# A nanobody against a TNase-like domain-containing protein

Target, a TNase-like domain-containing protein from Cytophagia: MKSTLICLLILCSIPLSAEELHGVITRVVDGNTVILATPDYEDLTILLKGIDSPESGQRFSDESRRLLENLLLGKRVSVQIHGKDRHGNRLAIFQVNGVDPRRELVKHGLAWTLEEDPELEAVREEARAQGKGIWEEADPTPPWIYRRQQAMLQVKSS

Starting nanobody, numbered sequentially along the chain: QVQLQESGGGLVQPGGSLRLSCAASGSISSNNLMGWYRQAPGKQREQVATILGGRYTNYADSVKGRFTISRDNAKNTVYLQMNSLKPEDTAVYYCNAQLVSGGEWTEWSWGQGTQVTVSS

In silico complex, binder last:
């Protein structure tokens, strides 16, 4: 009786782990978004989970994209998918040569943290204390606020 | 869908204070961008203040130093403390909740609004 239940619990406890994808980063769209080419099918839009980078038109947008290019462009990666946004774009966490690109962006003040990840929050707090990148300003505009402001202007002009 | 209920509006003299509350009837998370917006008669709705989690706040220039947004997760409530009120602050104030994920936002819910009138 109890042994059968233990076997069932072990089978039910097979982790529903995040989907893992393998491929090459063929393009960095911006400081948050890359294109992953897989061996057998279409290029996939991949977002770095739990961060947001300066939008086009904001200060440090180009710097964020270039840092991500230096780290990732042309690299073979194994990414873990941790969900999708409302457009179906995959949210991913991964490392290249032991380096998490999210951590590097946040460390240089080139991305905002969206989630309460203690490691990334500690890195962001240090970057802010040192006045890195985005944190050169006392009250920088977040990209999610900037995007809403731009969307309001676009509606007016159309 | 989250339902939002504003309260705390009213009539106040210049220099006075009010605290607006926005109670959410559904679950909100640290990934919800909560905000206060206002619309004066004949004007477009404008962003007043936003809060993401307990750590990111943003304010319109016209209210910096006078208004404070805060969040009480236990009560599922967002507050706007408005100090040193001016006649220019007269408007209907709306609460908003949005999900911020992967650099995208999804318009989620608006409250019905609460009137704030600053008049001598």

All structures here are models, and the effects on binding are predictions that no experiment has tested.

## The CDR3 and CDR2 loops

If Leu99Asp and Ser101Tyr go into the binder's CDR3, is the complex more or less stable? It is predicted to be more stable. Ser101 only grazes the target's Asp85 and Leu91, whereas the longer tyrosine packs against Leu91, Leu114 and Glu115 and hydrogen-bonds to Glu115 and the Gly50 backbone. Neither residue at binder position 99 makes steady contact, so tyrosine is the likelier contributor, though the swaps are not separated. Both enter the working design.

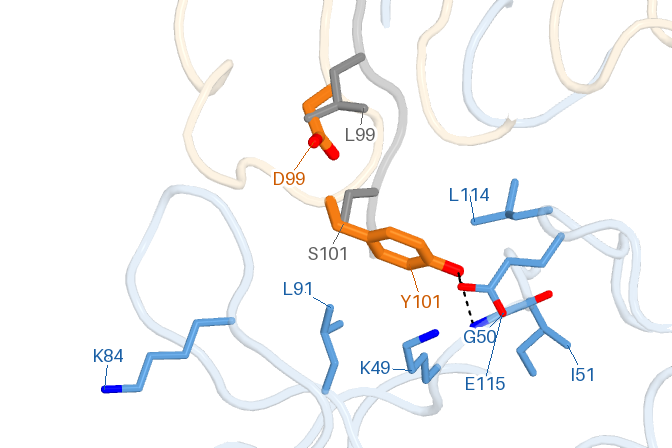
Ser101Tyr and Leu99Asp with target Gly50, Leu91, Leu114 and Glu115, showing old side chains in gray, new ones in orange and target residues in blue. The close-ups each come from a single predicted structure, whose polar contacts are dashed; the text counts only contacts that most of the models share.

Do Gly53Asn and Asn58Met in CDR2 leave affinity intact? No, predicted affinity drops. Gly53 skims the target's Glu116, while asparagine hydrogen-bonds to the Leu114 backbone. Methionine keeps Asn58's packing on target Ile145 and adds Pro142. These added contacts do not explain the loss, and both swaps are discarded.

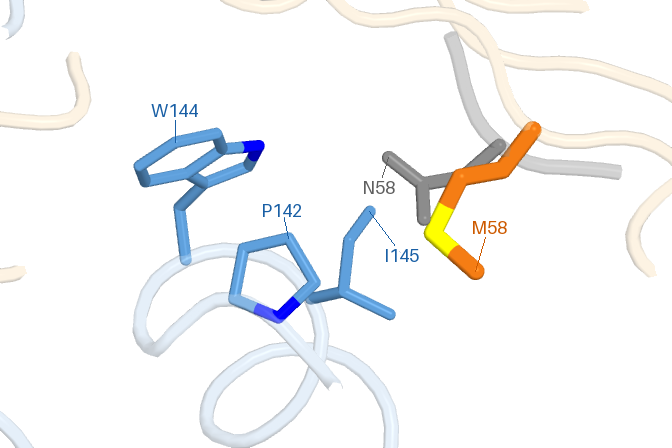
Asn58Met with target Pro142, Trp144 and Ile145.

With Arg55His and Tyr56Trp in CDR2 and Tyr101Phe in CDR3, does the binder become less sticky? Yes, far less sticky in the prediction, and it cannot be placed reliably. In the working design, Arg55 forms a salt bridge with target Glu121, while Tyr56 packs against Trp112, Thr113, Arg124 and Trp144 and hydrogen-bonds to Thr113 and Arg124. The variant gives up arginine's dependable charge and both tyrosine hydroxyls, any of which could matter. It is set aside.

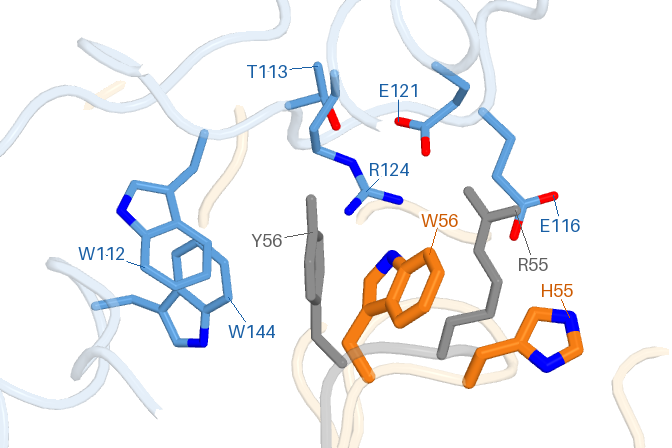
Tyr56Trp and Arg55His, laid onto the earlier pose, with target Trp112, Thr113, Glu121, Arg124 and Trp144.

How do Leu52Ile and Arg55Tyr in CDR2 alter the interaction? The modeled interaction is greatly diminished, with no trustworthy arrangement of the pair. Leu52 rests on the target's Trp144, where isoleucine, branching nearer the backbone, may fit differently. Tyrosine also lacks Arg55's charge for pairing with target Glu121. Either could be responsible, and neither is kept.

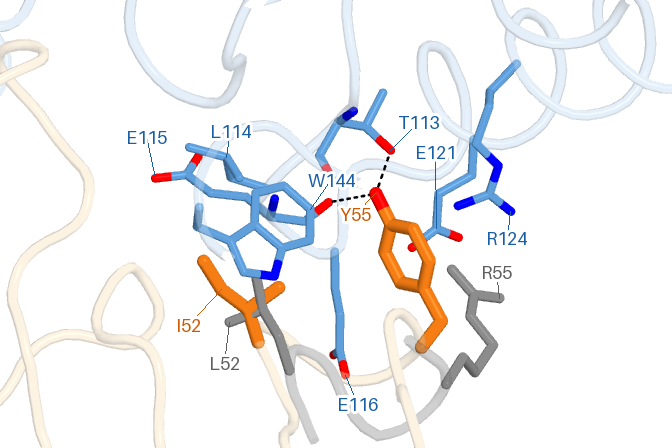
Arg55Tyr and Leu52Ile with target Glu121, Arg124 and Trp144.

## Around binder positions 56, 101 and 103

Would Gly54Gln in CDR2 and Gly103Arg in CDR3 make the complex more or less stable? More stable, by prediction. Gly103 has no steady partner, but arginine forms a salt bridge with the target's Asp52 and packs against Arg147. The acid plausibly offsets the cost of bringing two arginines together. Gln54 merely brushes target Glu116, as glycine does, so Arg103 probably contributes more. Both join the working design, in which Tyr101 now lies against target Asp85.

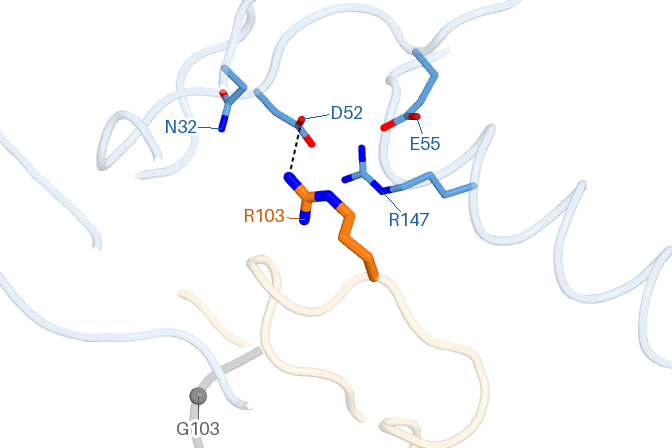
Gly103Arg, with the old binder laid onto the new pose, and target Asp52, Glu55 and Arg147.

Is affinity intact after Tyr56Phe, Asn58Ile and Tyr101Ile? No, computed affinity falls sharply. Phe56 still packs against the target's Trp112 and Trp144, and also Arg124, but without a hydroxyl it loses the hydrogen bonds to Thr113 and Arg124. Ile58 trades target Ile145 for Pro142, and Ile101 only grazes Lys84, Asp85 and Leu91. Binder Arg103 gains a hydrogen bond to the target's Ser53 backbone, and Arg55 escapes the like charge of Arg124, yet the weakened tyrosine sites seem to outweigh this. The round is discarded.

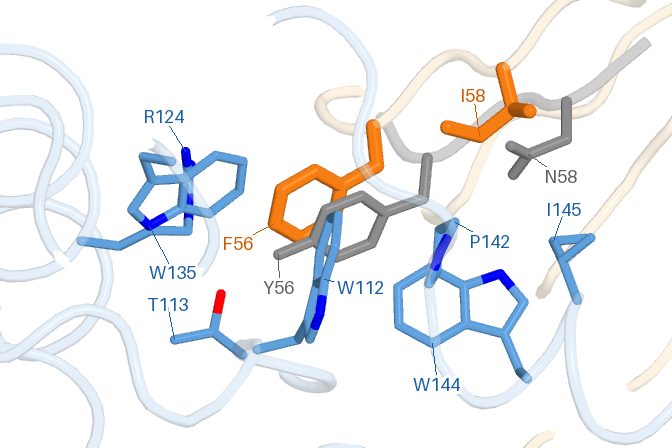
Tyr56Phe and Asn58Ile with target Trp112, Thr113, Arg124, Pro142, Trp144 and Ile145.

Do Tyr101Ser and Arg103Gly, both returns to the starting residue, make the binder less sticky? Yes, it is expected to be much less sticky. Ser101 gives up the packing on target Asp85 and just brushes Leu91 and Glu115. Gly103 loses the Asp52 salt bridge and Arg147 packing, and only skims Asp85 and Leu91. Since Asp99 and Gln54 remain, this supports Tyr101 and Arg103, as a pair, as a source of the earlier gains. Both stay in the working design.

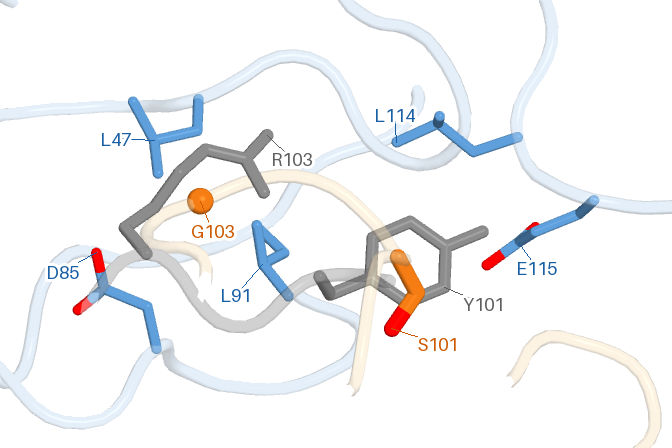
Arg103Gly and Tyr101Ser, with the old binder laid onto the new pose, and target Asp85, Leu91 and Glu115.

What do Leu33Arg in CDR1 and Arg103Pro in CDR3 do to the interaction? It is predicted to be greatly diminished, and the binder's position becomes uncertain. Arg33 puts a charge where leucine packs against the target's Trp144. Proline cannot make Arg103's salt bridge with target Asp52, and it constrains the loop's backbone. Either change could be costly, and neither goes forward.

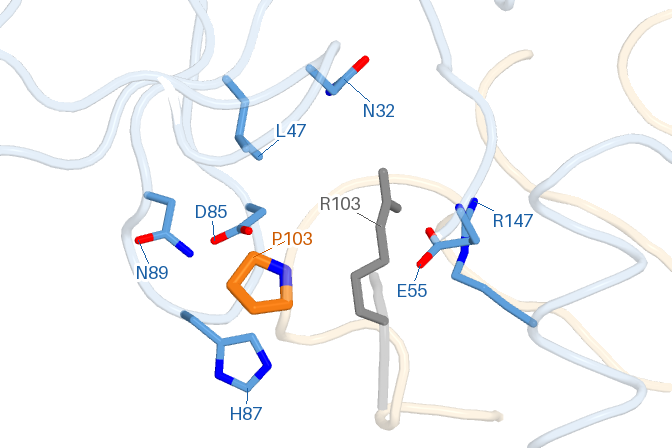
Arg103Pro, laid onto the earlier pose, with target Asn32, Glu55 and Arg147.

If Tyr56Arg and Tyr101Phe go in, does the complex gain or lose stability? It loses a great deal in the model, which settles on no reliable placement. Arg56 replaces the ring lying against target Trp112 and Trp144 and could bring positive charge near Arg124. Phe101 keeps the ring that lies on target Asp85 but drops its hydroxyl. Their separate effects are unknown, and both tyrosines are retained.

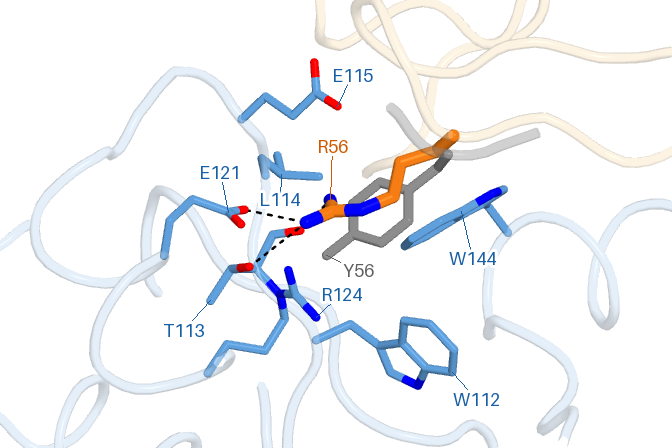
Tyr56Arg with target Trp112, Thr113, Arg124 and Trp144.

## Binder position 55 and the target's Glu121

Do Arg55Pro in CDR2 and Trp108Tyr in CDR3 preserve affinity? No, predicted affinity drops steeply. Arg55, although near the target's like-charged Arg124, pairs with Glu121 and hydrogen-bonds to the Thr113 backbone. Proline only skims Arg124 and Arg128. Tyr108 grazes target Arg148, where tryptophan has no steady contact, and binder Arg103 gains a hydrogen bond to the Ser53 backbone. Losing Arg55's contacts with little in return may explain the drop. Both swaps are rejected.

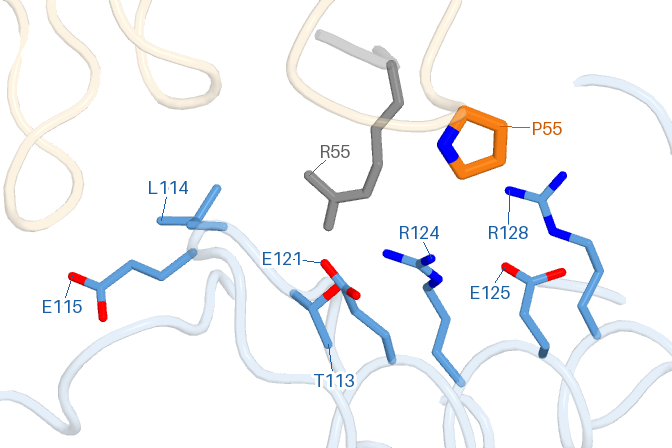
Arg55Pro with target Thr113, Glu121, Arg124 and Arg128.

With Arg55Tyr and Tyr101Phe, is the binder less sticky? Yes, far less according to the prediction, and how it sits is unresolved. Tyr55 cannot reproduce the salt bridge to target Glu121, and Phe101 removes a hydroxyl from the ring beside Asp85. Each swap has appeared in another much poorer variant, but never alone, so the cause stays open. The working design is unchanged.

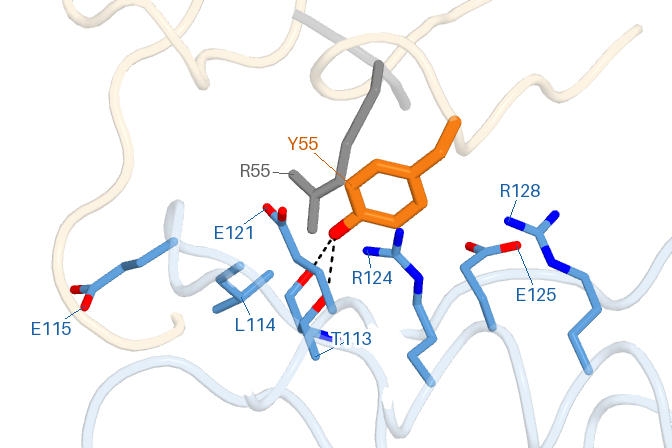
Arg55Tyr with target Thr113, Glu115, Glu121 and Arg124.

How do Arg55Thr and the CDR3 swap Glu104Lys affect the interaction? The computed interaction is diminished. Short Thr55 only brushes the target's Glu121 and Arg124, losing the salt bridge and the Thr113 hydrogen bond. Binder position 104 exchanges a faint contact with His87 for one with Arg147, a like charge for lysine. Binder Asp99, Val100 and Trp105 gain packing on target Arg86, Trp144 and Ala151 respectively, apparently too little to compensate. Neither swap is kept.

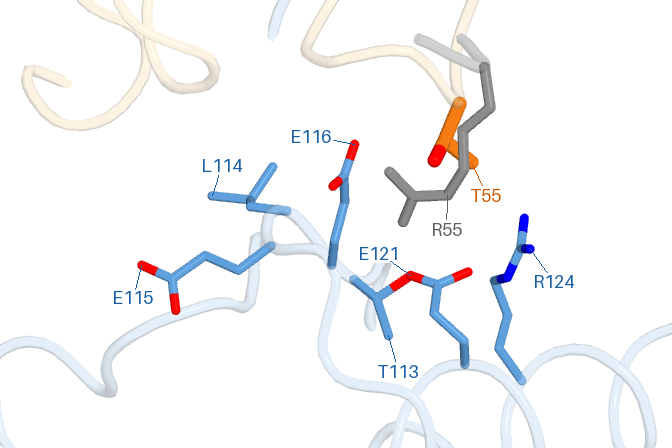
Arg55Thr with target Thr113, Glu121 and Arg124.

Would Arg55Lys and the CDR3 swap Glu107Pro leave the complex more or less stable? It is modeled as less stable. The binder adopts a different pose, with Lys55 pairing with target Asp139 instead of Glu121. Position 107 has no steady contact before or after, though proline could reshape the loop. Keeping the positive charge does not preserve the original fit in this combination, and both swaps are dropped.

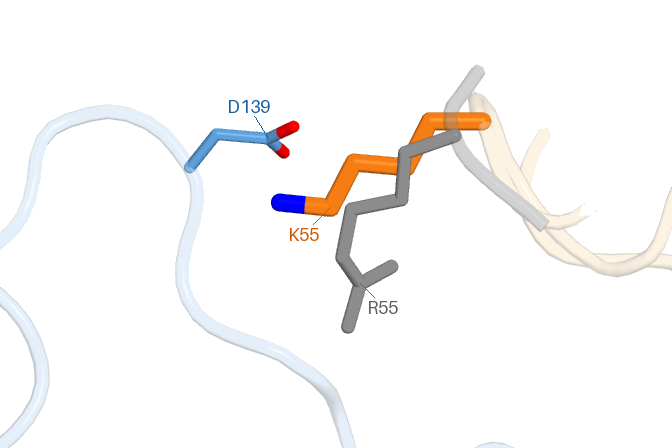
Arg55Lys, with the old binder laid onto the new pose, and target Asp139.

## Around the target's Trp144

Do Leu33Gly in CDR1, Thr50Ile in CDR2 and Asn96Ser in CDR3 leave affinity intact? No, it is expected to drop. Glycine has no side chain to replace Leu33's packing on target Trp144. Ile50 leaves Thr50's partner, Ile145, and only grazes Arg148, while position 96 has no steady contact either way. The pose changes too, perhaps because the packing on this target helix is lost. None of the swaps is kept.

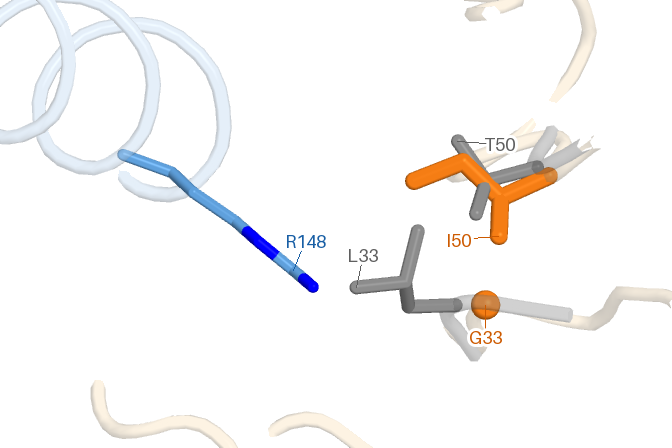
Thr50Ile and Leu33Gly, with the old binder laid onto the new pose, and target Arg148.

With Arg55Ile in CDR2 and Val100Ile and Gly102Ser in CDR3, does the binder become less sticky? No, it is predicted to become stickier. The pose shifts, and Ile55 gives up the contacts with target Glu121 and Thr113, and the closeness to Arg124, to pack on Glu115 and hydrogen-bond to it through the binder's backbone. Val100 only brushes target Leu114, but the larger isoleucine packs against both Leu114 and Trp144. Ser102 skims Arg86 and His87, where glycine has no steady contact.

Elsewhere, binder Asn31 hydrogen-bonds to target Glu116, the Gln54 backbone bonds to Glu115, and Trp105 gains packing on Ala151. The Glu121 salt bridge thus appears replaceable, though no single swap can take the credit. All three enter the working design.

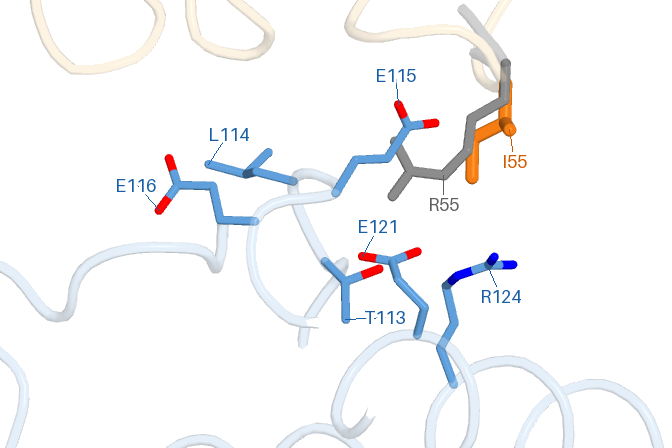
Arg55Ile with target Thr113, Glu115, Glu121 and Arg124.

How do Asn31Ile in CDR1 and Trp105Leu in CDR3 alter the interaction? They leave it essentially unaltered in the prediction. Ile31 loses the hydrogen bond to target Glu116, and the smaller Leu105 keeps Val155 but loses Ala151. New packing of binder Tyr37 on target Met152 and of Glu107 on Arg86 may balance this. The working design keeps Asn31 and Trp105.

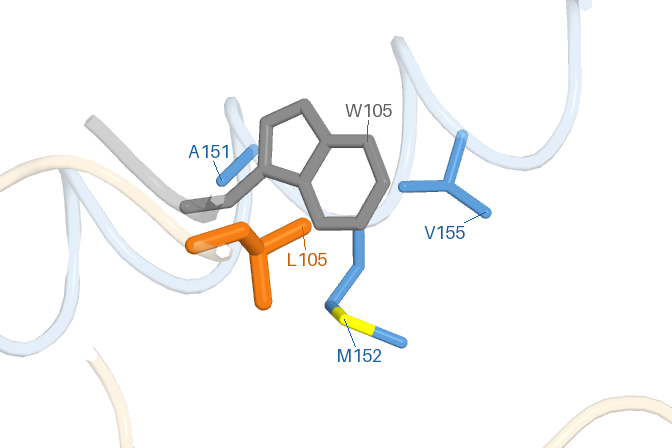
Trp105Leu with target Ala151, Met152 and Val155.

If Asn31Leu in CDR1 and Leu52Phe in CDR2 go in, is the complex more or less stable? Much less stable, the model predicts. Leu31 loses the hydrogen bond to target Glu116. Phe52 keeps Trp144 and adds Leu114, and binder Lys64 gains a salt bridge with target Asp139. The previous round loses the same hydrogen bond without a net cost, so suspicion falls on the bulkier Phe52, although the contacts do not explain the drop. Neither swap is kept.

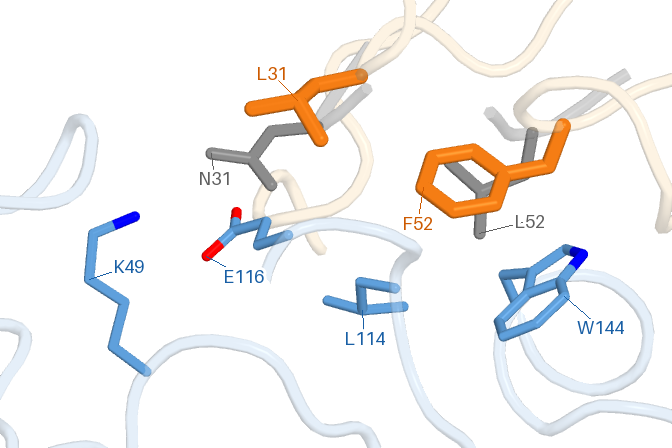
Leu52Phe and Asn31Leu with target Leu114, Glu116 and Trp144.

## The whole interface

The best design carries Gly54Gln, Arg55Ile, Leu99Asp, Val100Ile, Ser101Tyr, Gly102Ser and Gly103Arg. It is predicted to bind far better than the starting nanobody, with a confidently modeled interface.

Its sequence: QVQLQESGGGLVQPGGSLRLSCAASGSISSNNLMGWYRQAPGKQREQVATILGQIYTNYADSVKGRFTISRDNAKNTVYLQMNSLKPEDTAVYYCNAQDIYSREWTEWSWGQGTQVTVSS

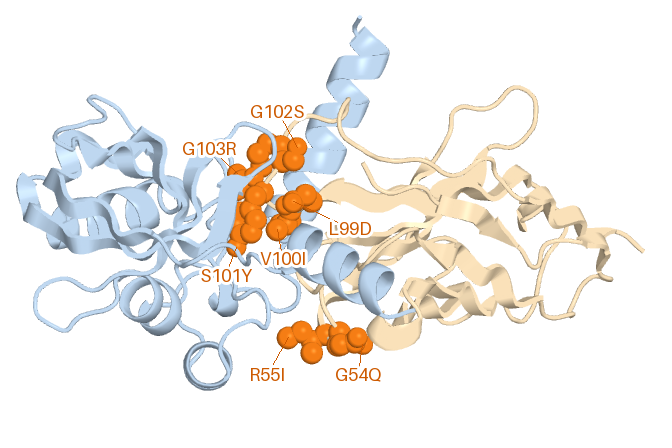
The whole final complex, with the target pale blue, the binder pale orange and side chains that differ from the start as orange spheres.

The predictions favor covering the target's Trp144 with binder Leu33, Leu52, Ile100 and Tyr56, whose ring also meets Trp112 and whose hydroxyl can bond to Thr113. Beside them, binder Thr50 and Asn58 pack on target Ile145, while Tyr37, Asn96 and Gln98 hydrogen-bond to Arg148.

In CDR3, they favor tyrosine at 101, which ends up against target Lys49, Leu91 and Leu114 and bonded to the Gly50 backbone, and arginine at 103, pairing with Asp52 and Glu55. Position 55 does well as arginine facing target Glu121 or, alongside Ile100 and Ser102, as isoleucine against Glu115. Positions 31 and 105 appear more forgiving.

The models argue against replacing Leu33, Leu52, Tyr56, Tyr101 or Arg103, even with similar residues, and against histidine, tyrosine, proline, threonine or lysine at 55. Every swap is tried in combination, so these preferences remain inferences, and added contacts alone do not ensure better predicted binding.